# Designing a nanobody against a DUF2007 domain protein

The target is a DUF2007 domain-containing protein from Rikenellaceae.

Target sequence: MKVVQKFDNAISANICKGVLEENGVPAFVLGENLVWSTGAVNTDLVSIEVVVDDSLYDEAMRILGSEPSGQEIRQN

Starting nanobody, numbered sequentially along the chain: QVQLQESGGGLVQAGGSLRLSCAVSGITSSAFFSYWYRQAPGKQRELVAIIIRGVPPYYADSAKGRFTISRDNTKNTVYLQMDNLKPEDTAVYYCNAAWRGDQYWGQGTQVTVSS

In silico complex, binder last:
């Protein structure tokens, strides 16, 4: 498993997971339980990570960190 | 290097409006997570709104119906439009970006709402 993005809140992390899964990449949110107990954004003590299988890392990074391929009709 | 710079804060009377801006430099793509936090004196930091490409924006309950997050991809700038401001909205507002595995923070802009 490789980390594709770190967050300091569970909401953004789960949205990120949803984006990856909608694009066919299974993803998992790690560390969410530690943030749950505070109900607020934490800083250095809690890091919430979105992870994917190592073989899907490059595809996940393309989905999250780059412009779309430009062939998708719904972006026009 | 990635930098975020907030602007648009200030003093406003209750019921008024402000538009906060977060200028993002050093990111060569519009495909980043961005969000606004706020922190009032003596309180924990609170998530306000989230925007990402291709997903409807998220709003905290305290912001729904009054605040709108938006993005200008040509300027790589994220906005928070704040309408019908209340004294309890008084806080330092922070912009964040999450991109390529890392997180980036602005320095914050003060919003003060007087009654």
């Amino acid at each position: 498993m490789k980390v594709v993005q770190k967050f300091d809140n569970a909401i953004s992390a789960n949205i990120c997971k949803g984006v990856l899964e909608e694009n066919g990449v299974p993803a998992f949110v790690l560390g969410e339980n530690l943030v749950w107990s505070t109900g607020a954004v934490n800083t250095d003590l809690v890091s919430i990570e979105v992870v994917v299988d190592d073989s899907l890392y490059d595809e996940a990074m393309r989905i999250l960190g780059s412009e779309p391929s430009g062939q998708e009709i719904r972006q026009n | 290097q990635v930098q975020l710079q907030e602007s648009g804060g200030g003093l406003v009377q209750a019921g008024g409006s402000l538009r906060l801006s977060c200028a993002v430099s050093g990111i060569t793509s519009s495909a980043f997570f961005s969000y606004w936090y706020r922190q009032a004196p003596g309180k924990q930091r609170e998530l306000v709104a989230i925007i990402i490409r291709g997903v409807p924006p998220y709003y905290a309950d305290s912001a729904k119906g009054r605040f709108t997050i938006s993005r200008d991809n040509t300027k790589n700038t994220v906005y928070l439009q704040m309408d019908n401001l209340k004294p309890e909205d008084t806080a330092v507002y922070y912009c964040n970006a999450a991109w390529r595995g890392d997180q980036y923070w602005g320095q914050g802009t003060q919003v003060t709402v007087s009654s």

All structures and outcomes here are computed predictions, not measurements.

## CDR3 and its neighbors

What happens when the nanobody's Tyr58 in CDR2 is mutated to Asn and Ala98 in CDR3 to Ser? Predicted binding is reduced. Tyr58 originally rests against target Ile11, and Ala98 against target Gln5, but the mutant cannot be placed reliably. Lost nonpolar contact may be responsible, though the two effects cannot be separated.

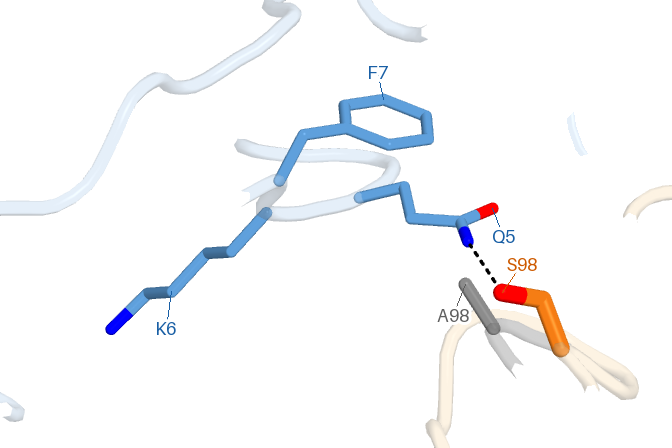
Ala98 to Ser near target Gln5, Lys6 and Phe7, with the old side chain gray, the new one orange and target residues blue. Throughout, dashed lines are the polar contacts of just the one model drawn; the discussion ignores those that don't recur across predictions.

How do Asn96 to Glu and Arg100 to Gly, both in CDR3, fare? The pair is computed to be favorable and is carried forward. Arg100 only grazes target Gln5 and Met61, whereas in the shifted pose the Gly100 backbone hydrogen-bonds to target Ser66. Removing the side chain may let the loop approach more closely. Glu96, replacing a residue without steady contact, sits near the like-charged target Asp8.

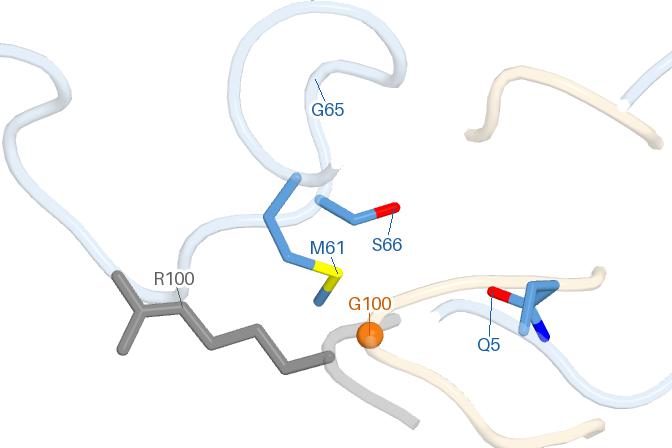
Arg100 to Gly, with target Gln5, Met61, Gly65 and Ser66.

What does Glu96 to Asp do? It underperforms in silico. The shorter acid remains near target Asp8. The binder's Gln103 gains a hydrogen bond to that residue's backbone, but Gly100 loses its bond to target Ser66, which may be the greater cost.

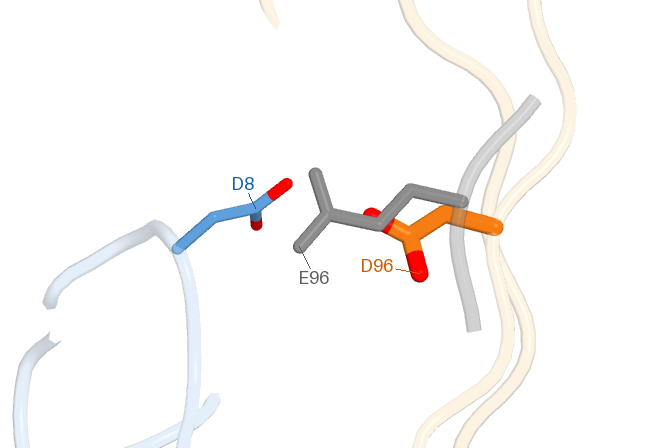
Glu96 to Asp beside target Asp8.

How do Glu96 to Asn and Gln103 to Glu, also in CDR3, compare with the best design so far? The calculation disfavors them. Asn96 hardly reaches target Asp8. Glu103 keeps the contacts with target Lys6 and Phe7 and hydrogen-bonds to the Asp8 backbone, but brings its own negative charge close, so repulsion may simply have moved. The binder's Tyr35 also loses its hydrogen bond to target Ser12.

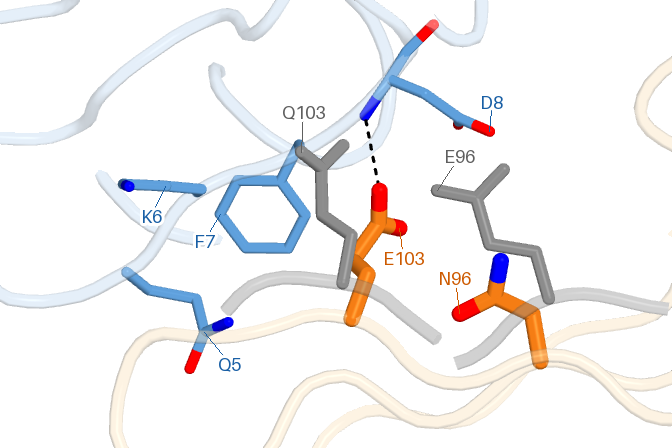
Gln103 to Glu and Glu96 to Asn, with target Gln5, Lys6, Phe7 and Asp8.

What follows from Ala98 to Glu with Trp99 to Arg in CDR3? Predicted binding is greatly reduced, and no reliable pose emerges. Beforehand, Ala98 touches target Gln5 and Phe7, while Trp99 lies along target Ser66 and Glu67 and hydrogen-bonds to the Gly65 backbone. Either new charged side chain could disrupt this fit.

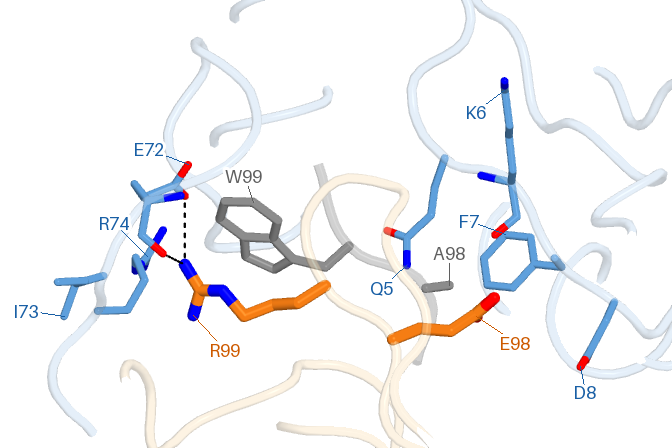
Trp99 to Arg and Ala98 to Glu, with target residues including Gln5, Phe7 and Glu72.

What about Ala98 to Gln with Asp102 to Phe in the same loop? This step is computed to be strongly unfavorable. Gln98 keeps only target Phe7. Phe102 makes no steady contact, giving up Asp102's backbone hydrogen bond to target Gln5 and salt bridge with Lys6. The pose shifts, and the binder's Gly100 and Gly101 lose backbone bonds too, suggesting the loop is displaced.

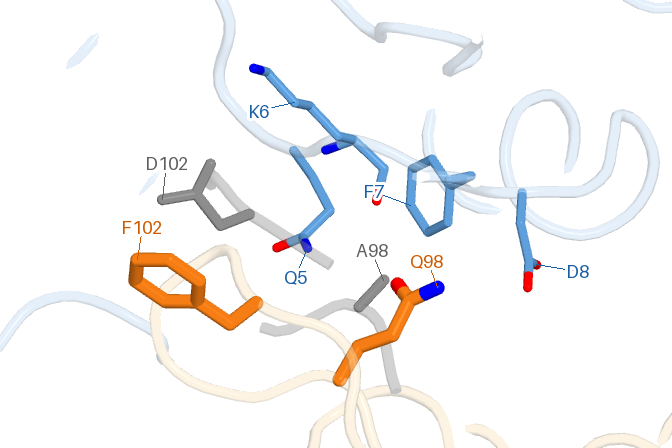
Ala98 to Gln and Asp102 to Phe, with target Gln5, Lys6, Phe7 and Asp8.

What is the effect of Gly100 to Ile alone? It is expected to reduce affinity sharply. Where glycine offers a backbone hydrogen bond to target Ser66, isoleucine leaves the complex without a dependable pose. A branched side chain probably crowds the site or restricts the loop's bend.

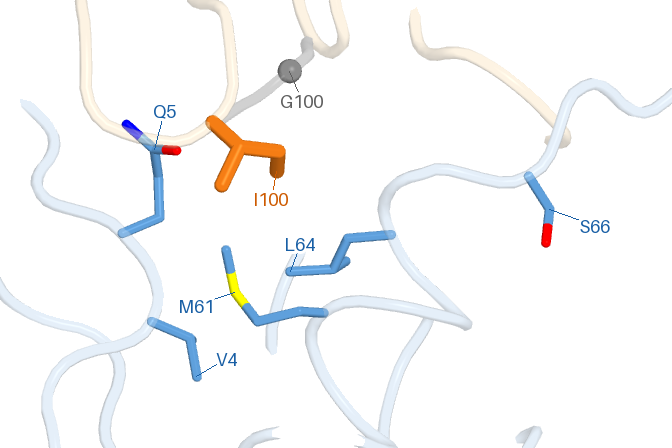
Gly100 to Ile, with target Gln5, Met61, Leu64 and Ser66.

## CDR2, CDR1 and the adjoining CDR3

How does Ile52 to Tyr in CDR2 perform? It is expected to enhance affinity and joins the best design so far. Ile52 contacts target Ile15, while the longer tyrosine hydrogen-bonds to the backbone of target Leu64. As the pose shifts, the binder's Val55 takes over Ile15, Arg53 bonds to the target Ile63 backbone, and Ala31 meets target Gly65. These gains appear to outweigh the binder's Phe32 leaving target Val19 and Leu64.

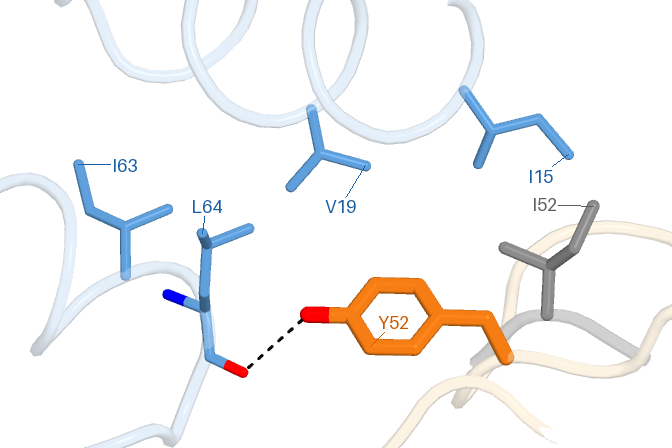
Ile52 to Tyr, with target Ile15, Val19, Ile63 and Leu64.

What comes of Tyr35 to Trp in CDR1 with Asp102 to Glu? Predicted binding is improved, and both mutations stay. Tyr35 touches and hydrogen-bonds to target Ser12; the broader Trp35 spans target Phe7, Asp8 and Ser12 and bonds to Asp8 instead. The binder's framework Tyr37 trades its bond to target Asn9 for one to the Asp8 backbone. Glu102 keeps the backbone bond to target Gln5. Tryptophan makes the more visible change, but its contribution is not isolated.

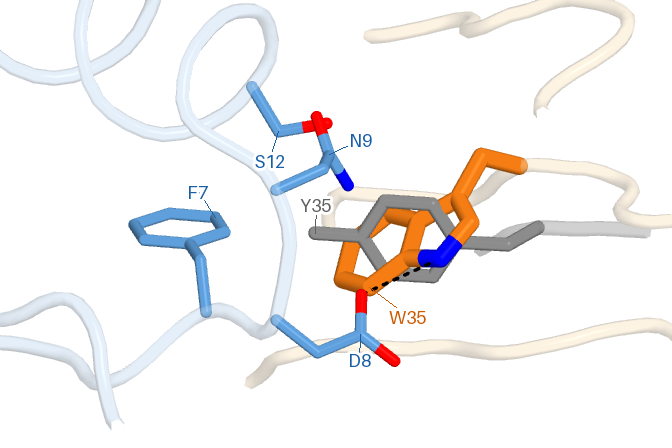
Tyr35 to Trp, with target Phe7, Asp8, Asn9 and Ser12.

What does Tyr52 to Phe do? Predicted binding is essentially unchanged, and tyrosine is retained. Phenylalanine keeps the contact with target Val19 and leans on Leu64 instead of hydrogen-bonding to it, while the binder's Val55 loses target Ile15. The aromatic ring therefore seems more important than the hydroxyl.

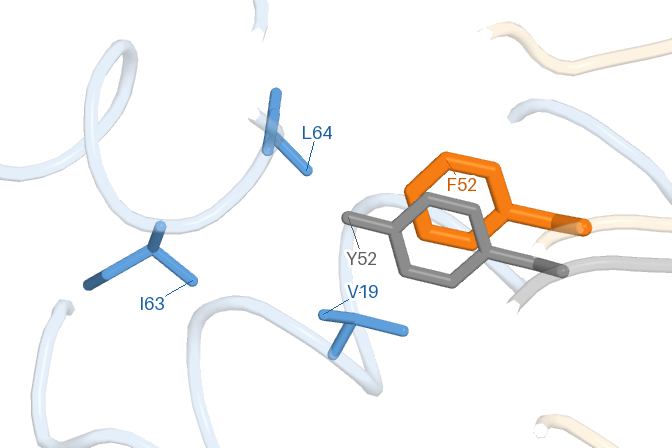
Tyr52 to Phe, with target Val19, Ile63 and Leu64.

How do Ala98 to Val and Gly100 to Phe fare together? They underperform badly in silico. Val98 preserves the contacts with target Gln5 and Phe7. Phe100 reaches target Met61 but forfeits glycine's backbone bonds to Gln5 and Ser66. The pose shifts, and the binder's Tyr37 leaves target Asp8. Bulk at position 100 is a likely cause, given the isoleucine result.

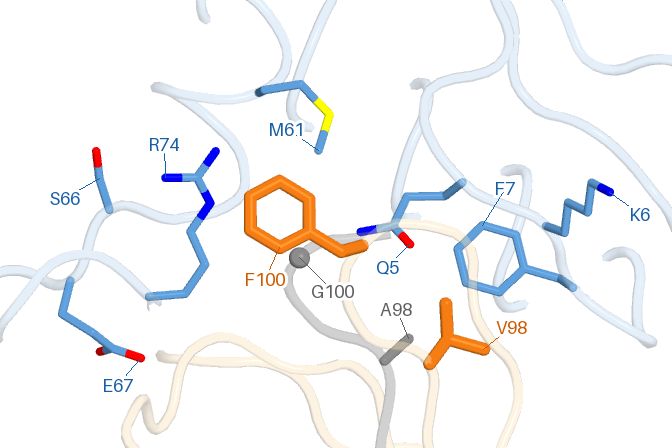
Gly100 to Phe and Ala98 to Val, with target residues including Gln5, Phe7, Met61 and Ser66.

What happens with Thr28 to Asn in CDR1? The mutation is computed to be about neutral and is not kept. Threonine has no steady contact and asparagine merely brushes target Ser69, consistent with a position at the interface's edge.

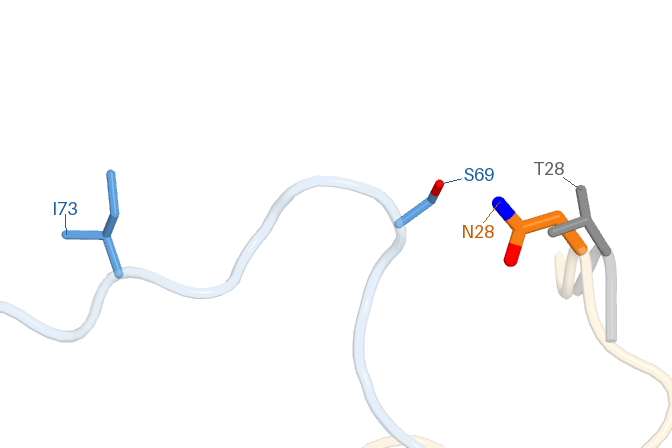
Thr28 to Asn, with target Ser69 and Ile73.

What results from Tyr52 to Asp with Gly100 to Arg? The calculation strongly disfavors the pair. Asp52 touches target Ile15 but loses tyrosine's hold on Val19 and Leu64, putting a charge against a nonpolar surface. Arg100 exchanges the backbone bonds to target Gln5 and Ser66 for glancing contact with Gln5 and Met61. Both changes plausibly hurt.

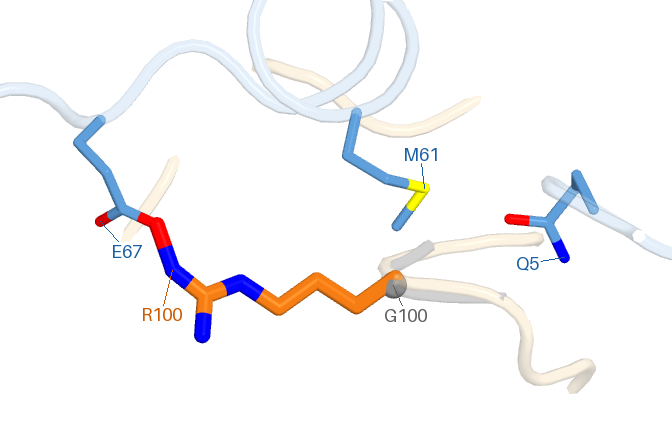
Gly100 to Arg, with the old binder overlaid on the new pose, near target Gln5, Met61 and Glu67.

How do Ala31 to Gly in CDR1 and Gln103 to Ile compare with the best design so far? They outperform it in silico and are carried forward. Ala31 rests on target Gly65, whereas Gly31 only skims that region, and the binder's Ser29 gains a hydrogen bond to the Gly65 backbone. Ile103 gives up glutamine's bond to the target Asp8 backbone but lies across Lys6, Phe7 and Asp8. The binder's Gly101 gains a backbone-to-backbone bond with target Lys6. Closer seating of either loop could explain the result.

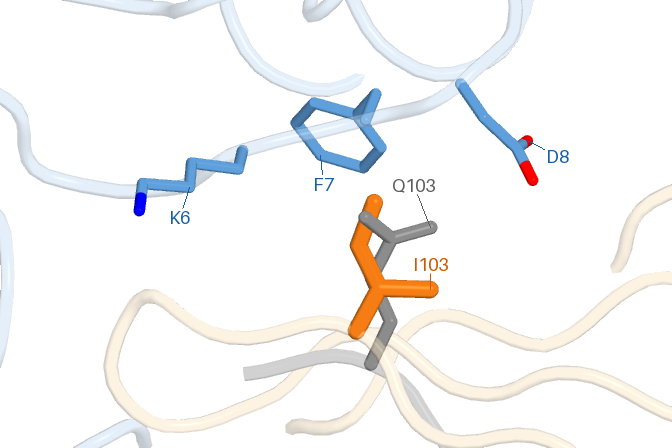
Gln103 to Ile, with target Lys6, Phe7 and Asp8.

What about Val55 to Ile in CDR2 with Ala98 to His? This step is expected to reduce affinity greatly. Ile55 makes only faint contact with target Ile15 and Val19, where valine sits against Ile15. His98 bonds to the target Lys6 backbone but loses Phe7, and the binder's Trp99 loses its backbone bond to target Gln5. The larger side chains may push the surfaces apart.

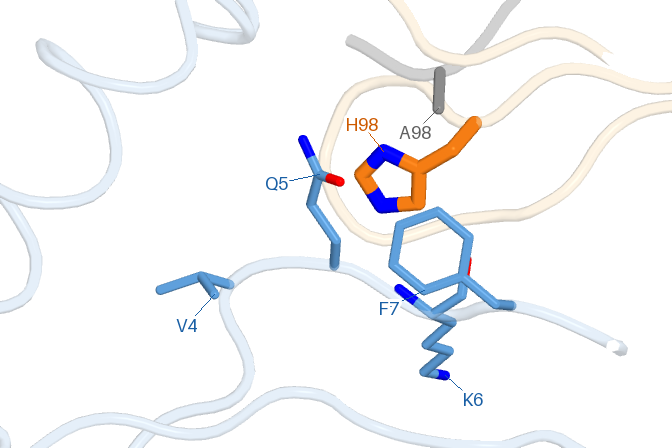
Ala98 to His, with target Val4, Gln5, Lys6 and Phe7.

What is the effect of Gly31 to Pro with Phe33 to Gly, both in CDR1? Predicted binding falls steeply. Neither new residue makes steady contact, so Phe33's reach across target Phe7, Ile15, Cys16 and Leu64 disappears. The binder's Phe32 partly fills in, but Trp35 loses target Asp8. Removing the ring probably matters, although proline may also distort the loop.

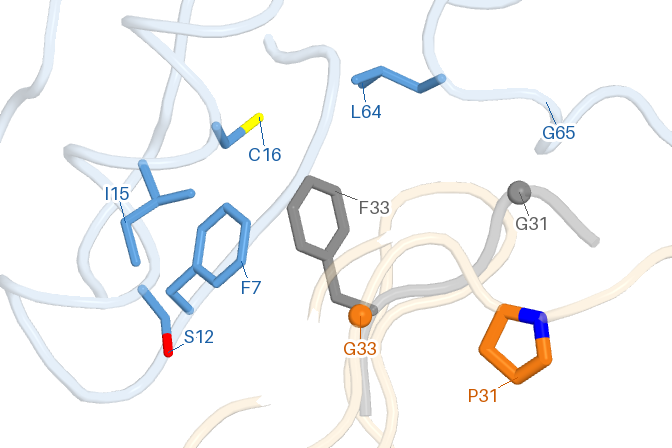
Phe33 to Gly and Gly31 to Pro, with target residues including Phe7, Ile15, Cys16 and Leu64.

## The interface as a whole

The best design overall carries Gly31, Trp35, Tyr52, Glu96, Gly100, Glu102 and Ile103. Its predicted binding is much better than the starting nanobody's, and its interface is modelled with confidence.

Final sequence: QVQLQESGGGLVQAGGSLRLSCAVSGITSSGFFSWWYRQAPGKQRELVAIIYRGVPPYYADSAKGRFTISRDNTKNTVYLQMDNLKPEDTAVYYCEAAWGGEIYWGQGTQVTVSS

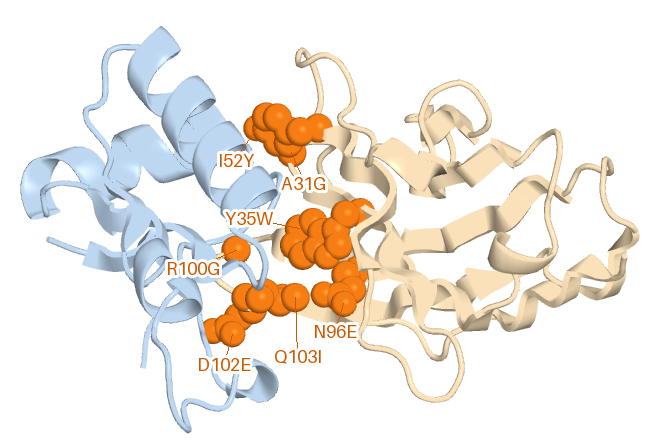
The final complex, with the target pale blue, the binder pale orange and side chains that differ from the start as orange spheres.

The predictions favor aromatic residues over the target's helices and adjoining strand: binder Phe33 against Phe7, Ile15, Cys16 and Leu64, Trp35 against Phe7 and Ser12, and Tyr or Phe at 52 against Val19. The binder's Ile50, Val55 and Tyr58 add cover over target Ile11 and Ile15. Target Asp8 takes hydrogen bonds from binder Trp35 and Tyr37 and a salt bridge from framework Arg45.

In CDR3, the predictions favor backbone hydrogen bonds from binder residues 99 to 102 to target Gln5, Lys6 and Ser66, with Gly at 100, Trp at 99 and nonpolar Ile at 103. Glu is preferred to Asp at 96, although its closeness to target Asp8 leaves its benefit unexplained. The changes to avoid are bulk at 100 and, less certainly, loss of the rings at 33, 52 or 99, or anything larger than Ala at 98. Every replacement at 98 is disfavored by the calculation, though always alongside another mutation.